The target was a Cro/C1-type HTH DNA-binding domain-containing protein from Filimonas lacunae.

Target sequence: MPRNSTYVKEGILTGKIKTWEQIFDLYSISWIALDSGFRNATLRKKSRDTADFNAKETLKLAALFGLTYGQLHKFNLKCTGNKEYFK

Starting antibody Fv, with its heavy chain (HC) and light chain (LC) each numbered sequentially: VH: QVQLQQPGAELVKPGASVRLSCKASGYTDEEDIMYWVRQRPGQGLQSIGGILIKDGIKNFNERFKTKATLTVDKSSSIAYLQLNSLTSEDSAVYYCTRTDPDDFDFLFEYWGQGTLVTVSA VL: DIQMTQTTSSLSASLGDRVTISCRASQDIHGFVNWYQQKPDGTVKLLIYYTSNLQSGVSSRFSGSGSGTDYSLTIKNLEQEDIATYFCQQPLVTPWTFGGGTKLEIK

Predicted starting complex, target first:
């Protein structure tokens, strides 16, 4: 199971990563859960509807990925637009 | 609703290994993470690492990466902390602790009573 | 690692007093501070989470505050049962780190 937080950071900042599914390809949901304290079920649910991540959760995941709050929040907002096209 | 049971004490010799147990009872979930915390005499609390019950994957505070091994027996609901190559500096109380399954606040709600490890020649 | 510093290692106060225990983080932790009470027998209990939220079953005599790098726990109307060591902890970045503790004694 992959655990590449640096690749997630770089992919988000460069625009190469556009979905949470792509995040999980580089940093598995179980590793993120262990490293952040999130439950797998919560990550699975909210990654499919990223508007459901609150500010506290976004801060925590941003810290895990080495991003600012604004960088991850912006990414999550973009995911809501992409979600509408491919659900 | 979770109770964590730990043995009270372990007396071990320098250079040996010891395996500390933490049995969870009450409401448990395989997505739970069991965390371990050390407290040396007269000192504060120090995180050792955590193990995800579901997958058996684990992370460590870098200071403990070679000192400690974390395992879990899902069938018995027992988590284990193994300490290797013991020295007197490993003498401490070792706590297991767990977050609440519904935890959005990332907190240690449930604590074992701790196991006092004494390393003596 | 994020360092958590409690510069006051012990504190003596009278019954009925109001005391404040300080905690400083080595970087902005965005309100991610929990407070724990360790009784003399070694039992550990969560008091406050995310800066200021009172855990269920904990006396309202306890309160928490702070922002950025500076946080505090306040105990008002001190009672004998408050004899304990108090630890702050950041749950933002693993390893989740604790302050060194502040031991409270009632004189």
């Amino acid at each position: 199971m992959p655990r590449n937080s640096t690749y997630v950071k770089e992919g988000i900042l460069t625009g190469k990563i556009k979905t949470w599914e792509q995040i999980f390809d580089l940093y598995s949901i179980s590793w993120i859960a262990l490293d952040s304290g999130f439950r797998n079920a919560t990550l699975r649910k909210k990654s499919r509807d990223t508007a459901d991540f609150n500010a506290k959760e976004t801060l925590k995941l941003a810290a895990l990925f080495g991003l600012t709050y604004g960088q991850l929040h912006k990414f999550n907002l973009k995911c809501t637009g992409n979600k509408e096209y491919f659900k | 609703q979770v109770q964590l049971q730990q043995p009270g004490a372990e007396l071990v010799k320098p250079g040996a290994s010891v395996r500390l147990s933490c049995k969870a009872s009450g409401y448990t979930d395989e997505e739970d993470i069991m965390y371990w915390v050390r407290q040396r005499p007269g000192q504060g609390l120090q995180s050792i690492g955590g193990i995800l019950i579901k997958d058996g994957i684990k992370n460590f505070n870098e200071r403990f990466k070679t000192k400690a091994t974390l395992t879990v027996d899902k069938s018995s609901s027992i988590a284990y902390l193994q300490l290797n190559s013991l020295t007197s500096e490993d003498s401490a109380v070792y706590y297991c602790t767990r977050t609440d399954p519904d935890d959005f606040d990332f907190l240690f709600e449930y604590w074992g009573q701790g196991t006092l490890v004494t390393v003596s020649a | 690692d994020i360092q958590m510093t409690q510069t006051t290692s012990s504190l003596s106060a009278s019954l009925g007093d109001r005391v404040t225990i300080s905690c400083r983080a080595s970087q902005d932790i965005h309100g991610f501070v929990n407070w724990y009470q360790q009784k003399p027998d070694g039992t550990v209990k969560l008091l406050i989470y995310y800066t200021s939220n009172l855990q269920s079953g904990v006396s309202s005599r306890f309160s928490g505050s702070g922002s950025g790098t500076d946080y505090s726990l306040t105990i008002k109307n001190l009672e004998q049962e408050d004899i304990a060591t108090y630890f702050c902890q950041q749950p933002l970045v693993t390893p989740w780190t604790f302050g060194g503790g502040t031991k409270l004694e009632i004189k």

Every structure and outcome described here was computed, and none was measured at the bench.

The first variant changed D to L at HC position 105, in CDR-H3, and scored below the starting design. The aspartate had formed a salt bridge with target K56, whereas leucine only grazed K56 and G37. Backbone hydrogen bonds from HC P101 to target R39 and from LC L92 to target K60 also disappeared. A nonpolar side chain may have been a poor neighbor for this charged surface. The starting design remained the incumbent.

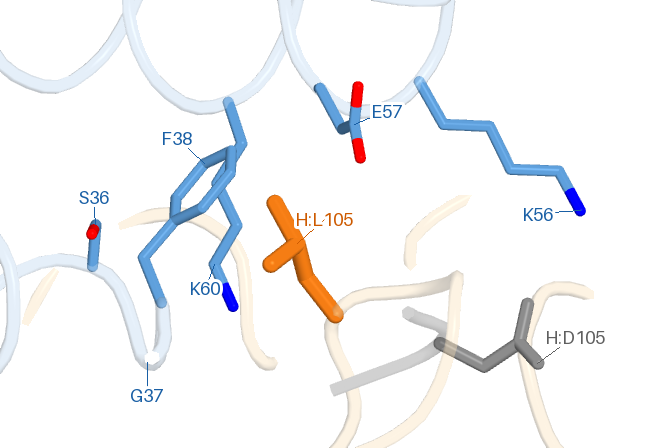
D to L at HC position 105 near target G37, K56 and K60, with the old side chain gray, the new one orange and target residues blue. Only one of the repeated predictions is pictured each time, with dashes for its possible hydrogen bonds; the discussion ignores those that don't recur across predictions.

With N to I at HC position 59, in CDR-H2, computed binding went down sharply. The asparagine had rested against target L34 and hydrogen-bonded to D35. Isoleucine has no polar group to continue that bond, a plausible cause, although the variant could not be placed reliably on the target.

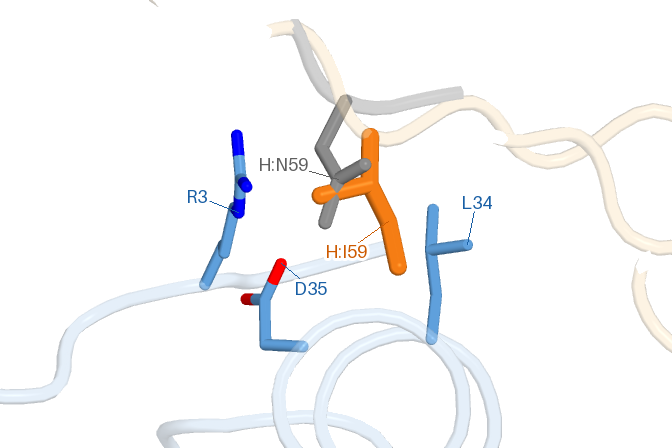
N to I at HC position 59, overlaid on the earlier pose, with target R3, L34 and D35.

Pairing D to W at HC position 29 with D to G at HC position 55 had a strongly negative predicted effect. HC D29, in CDR-H1, had made a salt bridge with target R39, while HC D55, in CDR-H2, had touched target M1 and hydrogen-bonded to S30. Neither new residue could supply a carboxylate. No dependable pose emerged, and the loss could not be assigned to either substitution alone.

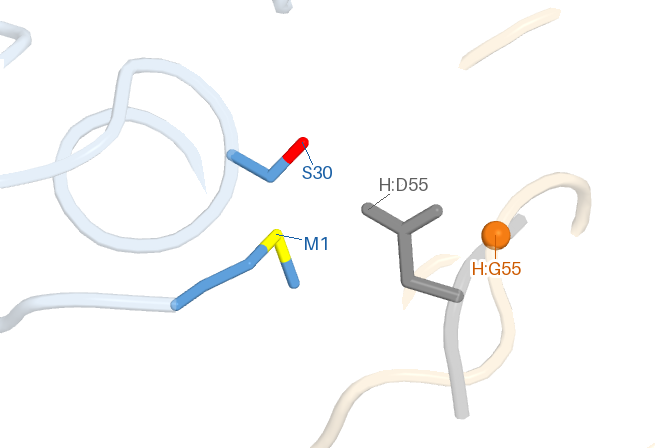
D to G at HC position 55, with target M1 and S30.

Y to K at HC position 35, together with K to E at HC position 54, greatly reduced predicted binding. The tyrosine had brushed target L34 and G37, and the lysine replacing it found no stable partner. At position 54, glutamate removed a positive charge from beside target R44 but made only faint contact with N40. HC D55 also lost touch with target M1. Any electrostatic relief was apparently outweighed, perhaps by the cost of putting a charge where an aromatic ring had been.

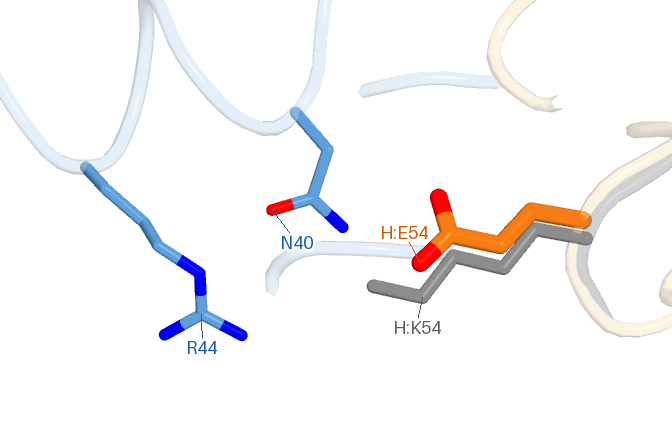
K to E at HC position 54, with target N40 and R44.

When W became Y at LC position 96, in CDR-L3, predicted binding improved, and this variant became the incumbent. Tryptophan had lain against target G37, while the smaller tyrosine lightly touched D35, S36, G37 and K60. Its hydroxyl may have suited these polar surroundings. The contacts did not clearly explain the gain, since HC D55 left target M1 and LC L92 lost its backbone bond to target K60.

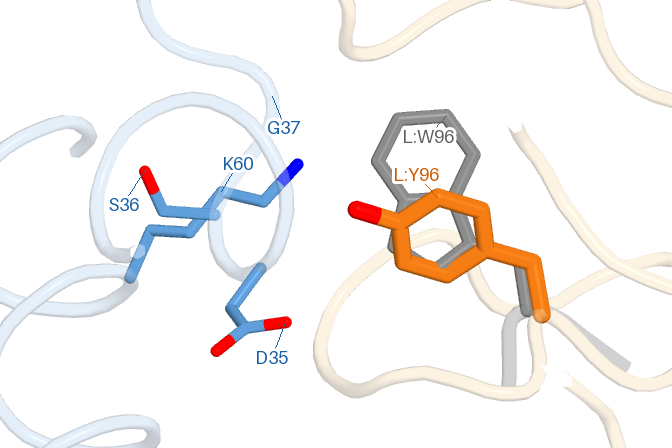
W to Y at LC position 96, with target D35, S36, G37 and K60.

A variant combining I to N at HC position 33 and Y to R at LC position 50 scored far below the incumbent. The isoleucine had made hydrophobic contact with target L34, which asparagine merely skimmed, along with A33 and G37. Arginine kept the tyrosine's contact with target K56 but set one positive charge beside another. Either change could have been costly, and new contacts from HC F104 and LC T94 did not compensate.

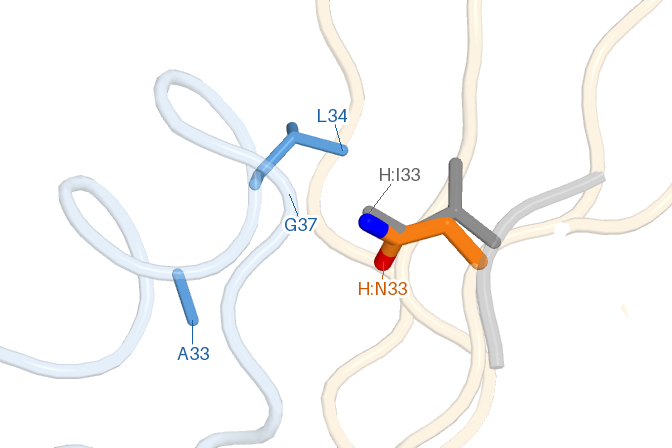
I to N at HC position 33, with target A33, L34 and G37.

The predicted effect of F to D at HC position 104, in CDR-H3, was positive, making this the new incumbent. Phenylalanine had had only slight contact with target E57. Aspartate put a negative charge near that glutamate, which by itself would not explain a gain. However, LC L92 recovered its backbone bond to target K60, and a small polar residue may have suited the loop better than a little-used aromatic ring.

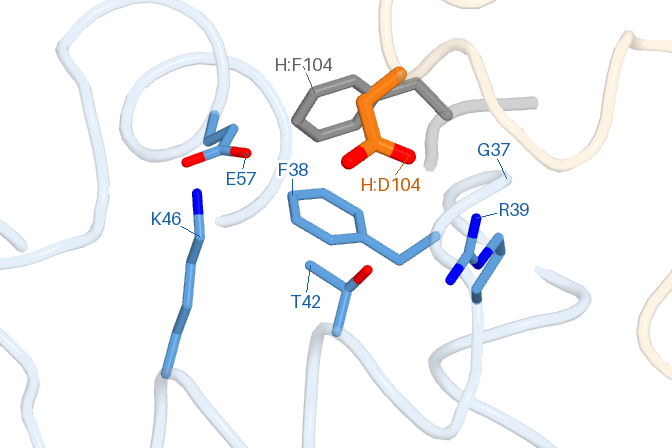
F to D at HC position 104, with target residues including R39, T42, K46 and E57.

Computed binding went up with K to S at HC position 58 and D to Q at HC position 105, and both were carried forward. Serine, like lysine, only brushed target W31 and L34. Glutamine gave up the salt bridge to target K56 and found no lasting replacement. Elsewhere, HC D55 regained target M1, and HC D100 made a backbone hydrogen bond to target R39. Neither substitution could be credited separately, but the bridge was evidently dispensable in this setting, so the earlier leucine may have suffered more from its nonpolar character.

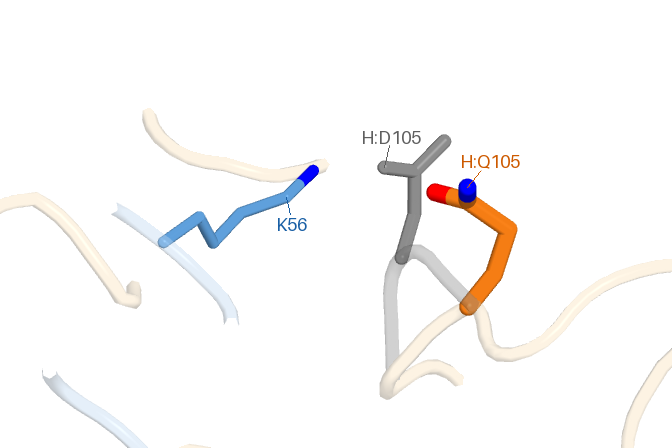
D to Q at HC position 105, with target K56.

Changing L to D at LC position 92, in CDR-L3, had a large negative predicted effect and left the pose uncertain. The leucine had leaned on target A63 while its backbone hydrogen-bonded to K60. A carboxylate was probably ill suited to the methyl group of A63, despite the lysine nearby.

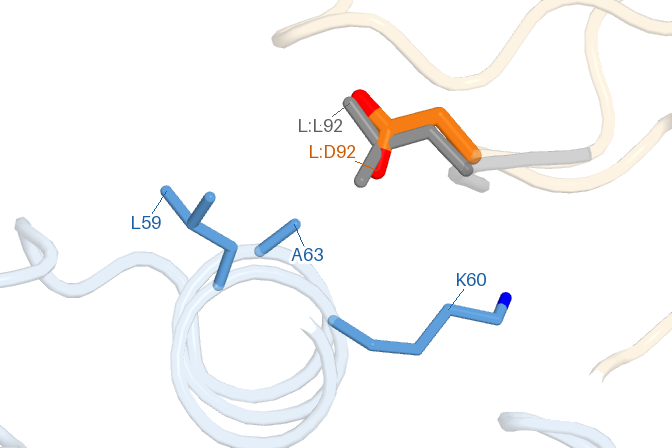
L to D at LC position 92, overlaid on the earlier pose, with target L59, K60 and A63.

D to L at HC position 55 sent computed binding steeply down, with no trustworthy placement on the target. Leucine might in principle have matched the aspartate's contact with target M1, but its side chain could not hydrogen-bond to S30. Glycine had lacked that ability too, suggesting that the polar bond mattered here.

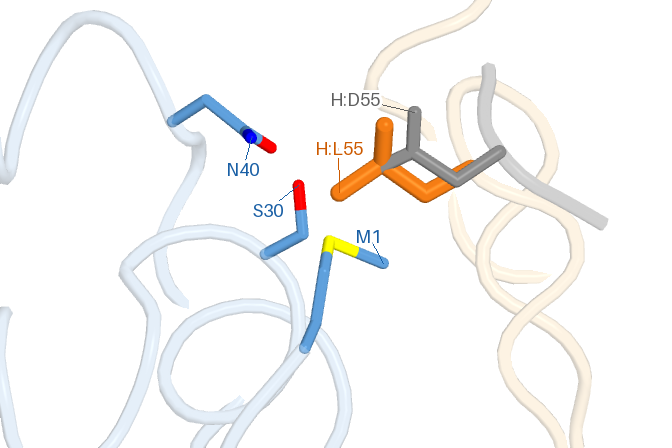
D to L at HC position 55, overlaid on the earlier pose, with target M1, S30 and N40.

Predicted binding was reduced by D to W at HC position 32, in CDR-H1. A salt bridge with target R39 gave way to a glancing contact, and HC D100 lost its backbone bond to the same arginine. HC D29 and HC E31 formed salt bridges with R39 instead, but apparently could not make up for the acid at position 32.

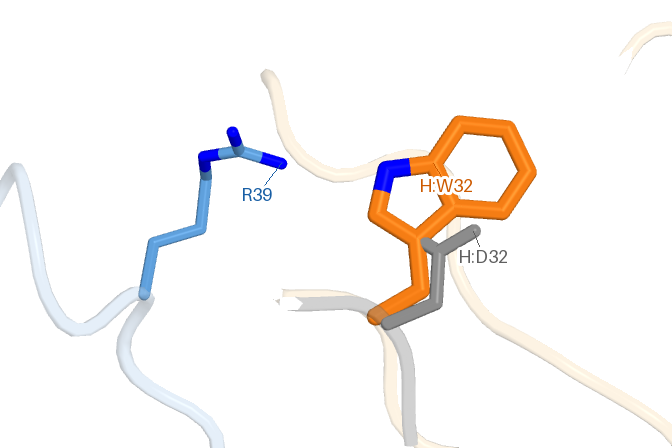
D to W at HC position 32, with target R39.

Y to Q at LC position 50, in CDR-L2, left predicted binding essentially unchanged, and the incumbent was kept. Glutamine lay against target K56 as tyrosine had, with no contacts gained or lost elsewhere. The position seemed to need no aromatic ring, accepting a neutral polar side chain about equally well.

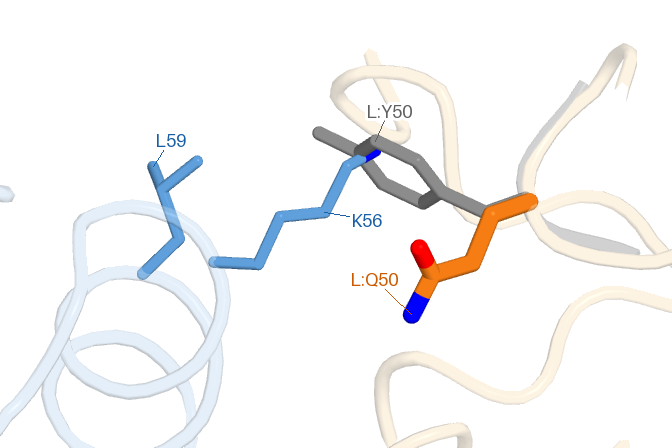
Y to Q at LC position 50, with target K56 and L59.

The variant with D to N at HC position 100, in CDR-H3, scored about level with the incumbent and was not adopted. The backbone bond from this position to target R39 vanished, and asparagine made no persistent target contact. HC D29 gained a salt bridge to R39, which may have offset the loss.

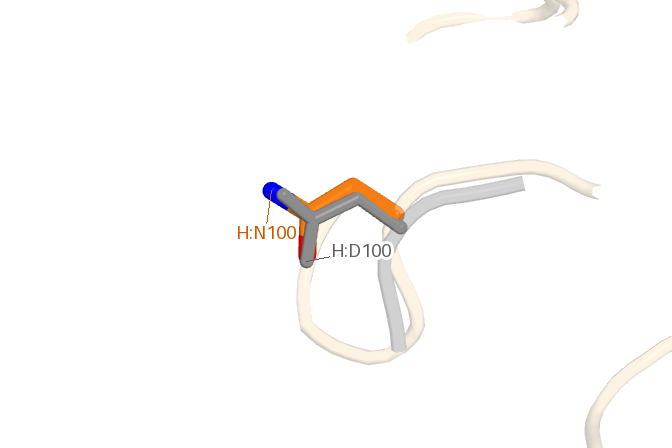
D to N at HC position 100, with no target residue close enough to be drawn.

For D to S at HC position 32 with L to E at HC position 52, the predicted effect was heavily negative. Serine lost the salt bridge to target R39, and a new bridge from HC D29 did not rescue the variant. In CDR-H2, leucine had nestled against target S30 and L34, whereas glutamate only grazed S30 and N40. The contacts of HC D55 with target M1 and HC D100 with target R39 went too. Lost charge pairing and lost hydrophobic packing could both have contributed.

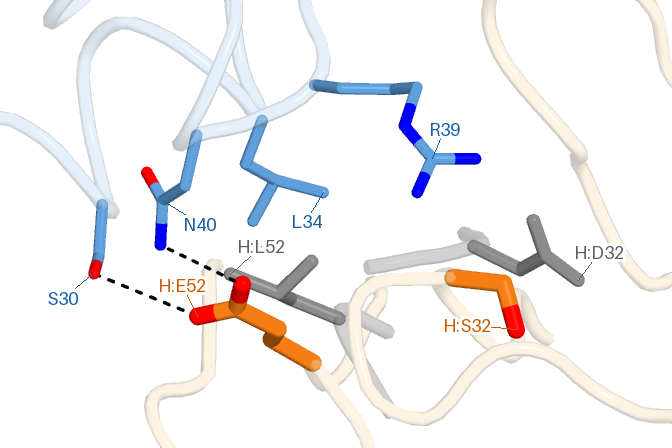
L to E at HC position 52 and D to S at HC position 32, with target S30, L34, R39 and N40.

With Y to F at LC position 96, computed binding went down. In the incumbent, the tyrosine had by then formed a hydrogen bond to target K60. Phenylalanine, lacking the hydroxyl, only skirted D35, S36 and K60, and HC D100 lost its bond to target R39. Tyrosine's advantage over both phenylalanine and tryptophan pointed to that hydroxyl as the useful feature.

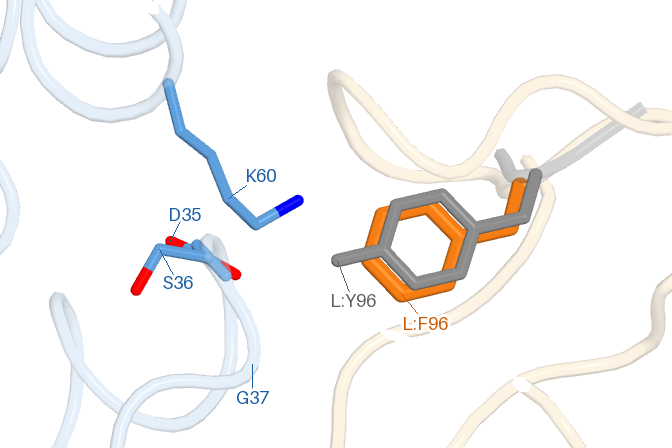
Y to F at LC position 96, with target D35, S36, G37 and K60.

The best design overall carried W to Y at LC position 96, K to S at HC position 58, F to D at HC position 104 and D to Q at HC position 105. It scored far above the start, with a confidently predicted interface.

Final sequence: VH: QVQLQQPGAELVKPGASVRLSCKASGYTDEEDIMYWVRQRPGQGLQSIGGILIKDGISNFNERFKTKATLTVDKSSSIAYLQLNSLTSEDSAVYYCTRTDPDDDQFLFEYWGQGTLVTVSA VL: DIQMTQTTSSLSASLGDRVTISCRASQDIHGFVNWYQQKPDGTVKLLIYYTSNLQSGVSSRFSGSGSGTDYSLTIKNLEQEDIATYFCQQPLVTPYTFGGGTKLEIK

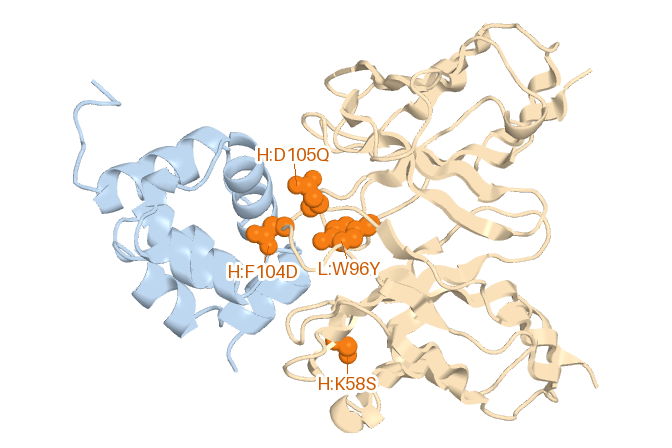
The whole final complex, with the target pale blue, the binder pale orange and the side chains that differ from the start as orange spheres.

The predictions favored nonpolar side chains around target L34, supplied by HC I33, L52 and I57, flanked by hydrogen-bonding residues: HC D55 for target S30 and HC N59 for target D35. Target R39 was best served by an acid at HC position 32, supported by hydrogen bonds from HC T99 and the neighboring CDR-H3 backbone. Around target K60, the preferred arrangement combined the hydroxyl of LC Y96, the backbone of CDR-L3 and the untested aromatic rings of HC F106 and LC F32, with LC L92 covering target A63. A small polar residue was favored at HC position 104, where aspartate hydrogen-bonded to target T42 in the final model. Neutral polar residues sufficed at HC position 105 and LC position 50.

The predictions disfavored leucine at HC position 105, hydrophobic replacements at HC positions 32, 55 and 59, a negative charge at LC position 92, and loss of the hydroxyl at LC position 96. On the weaker evidence of paired substitutions, they also argued against polar residues in the patch covering target L34 and a positive charge beside target K56.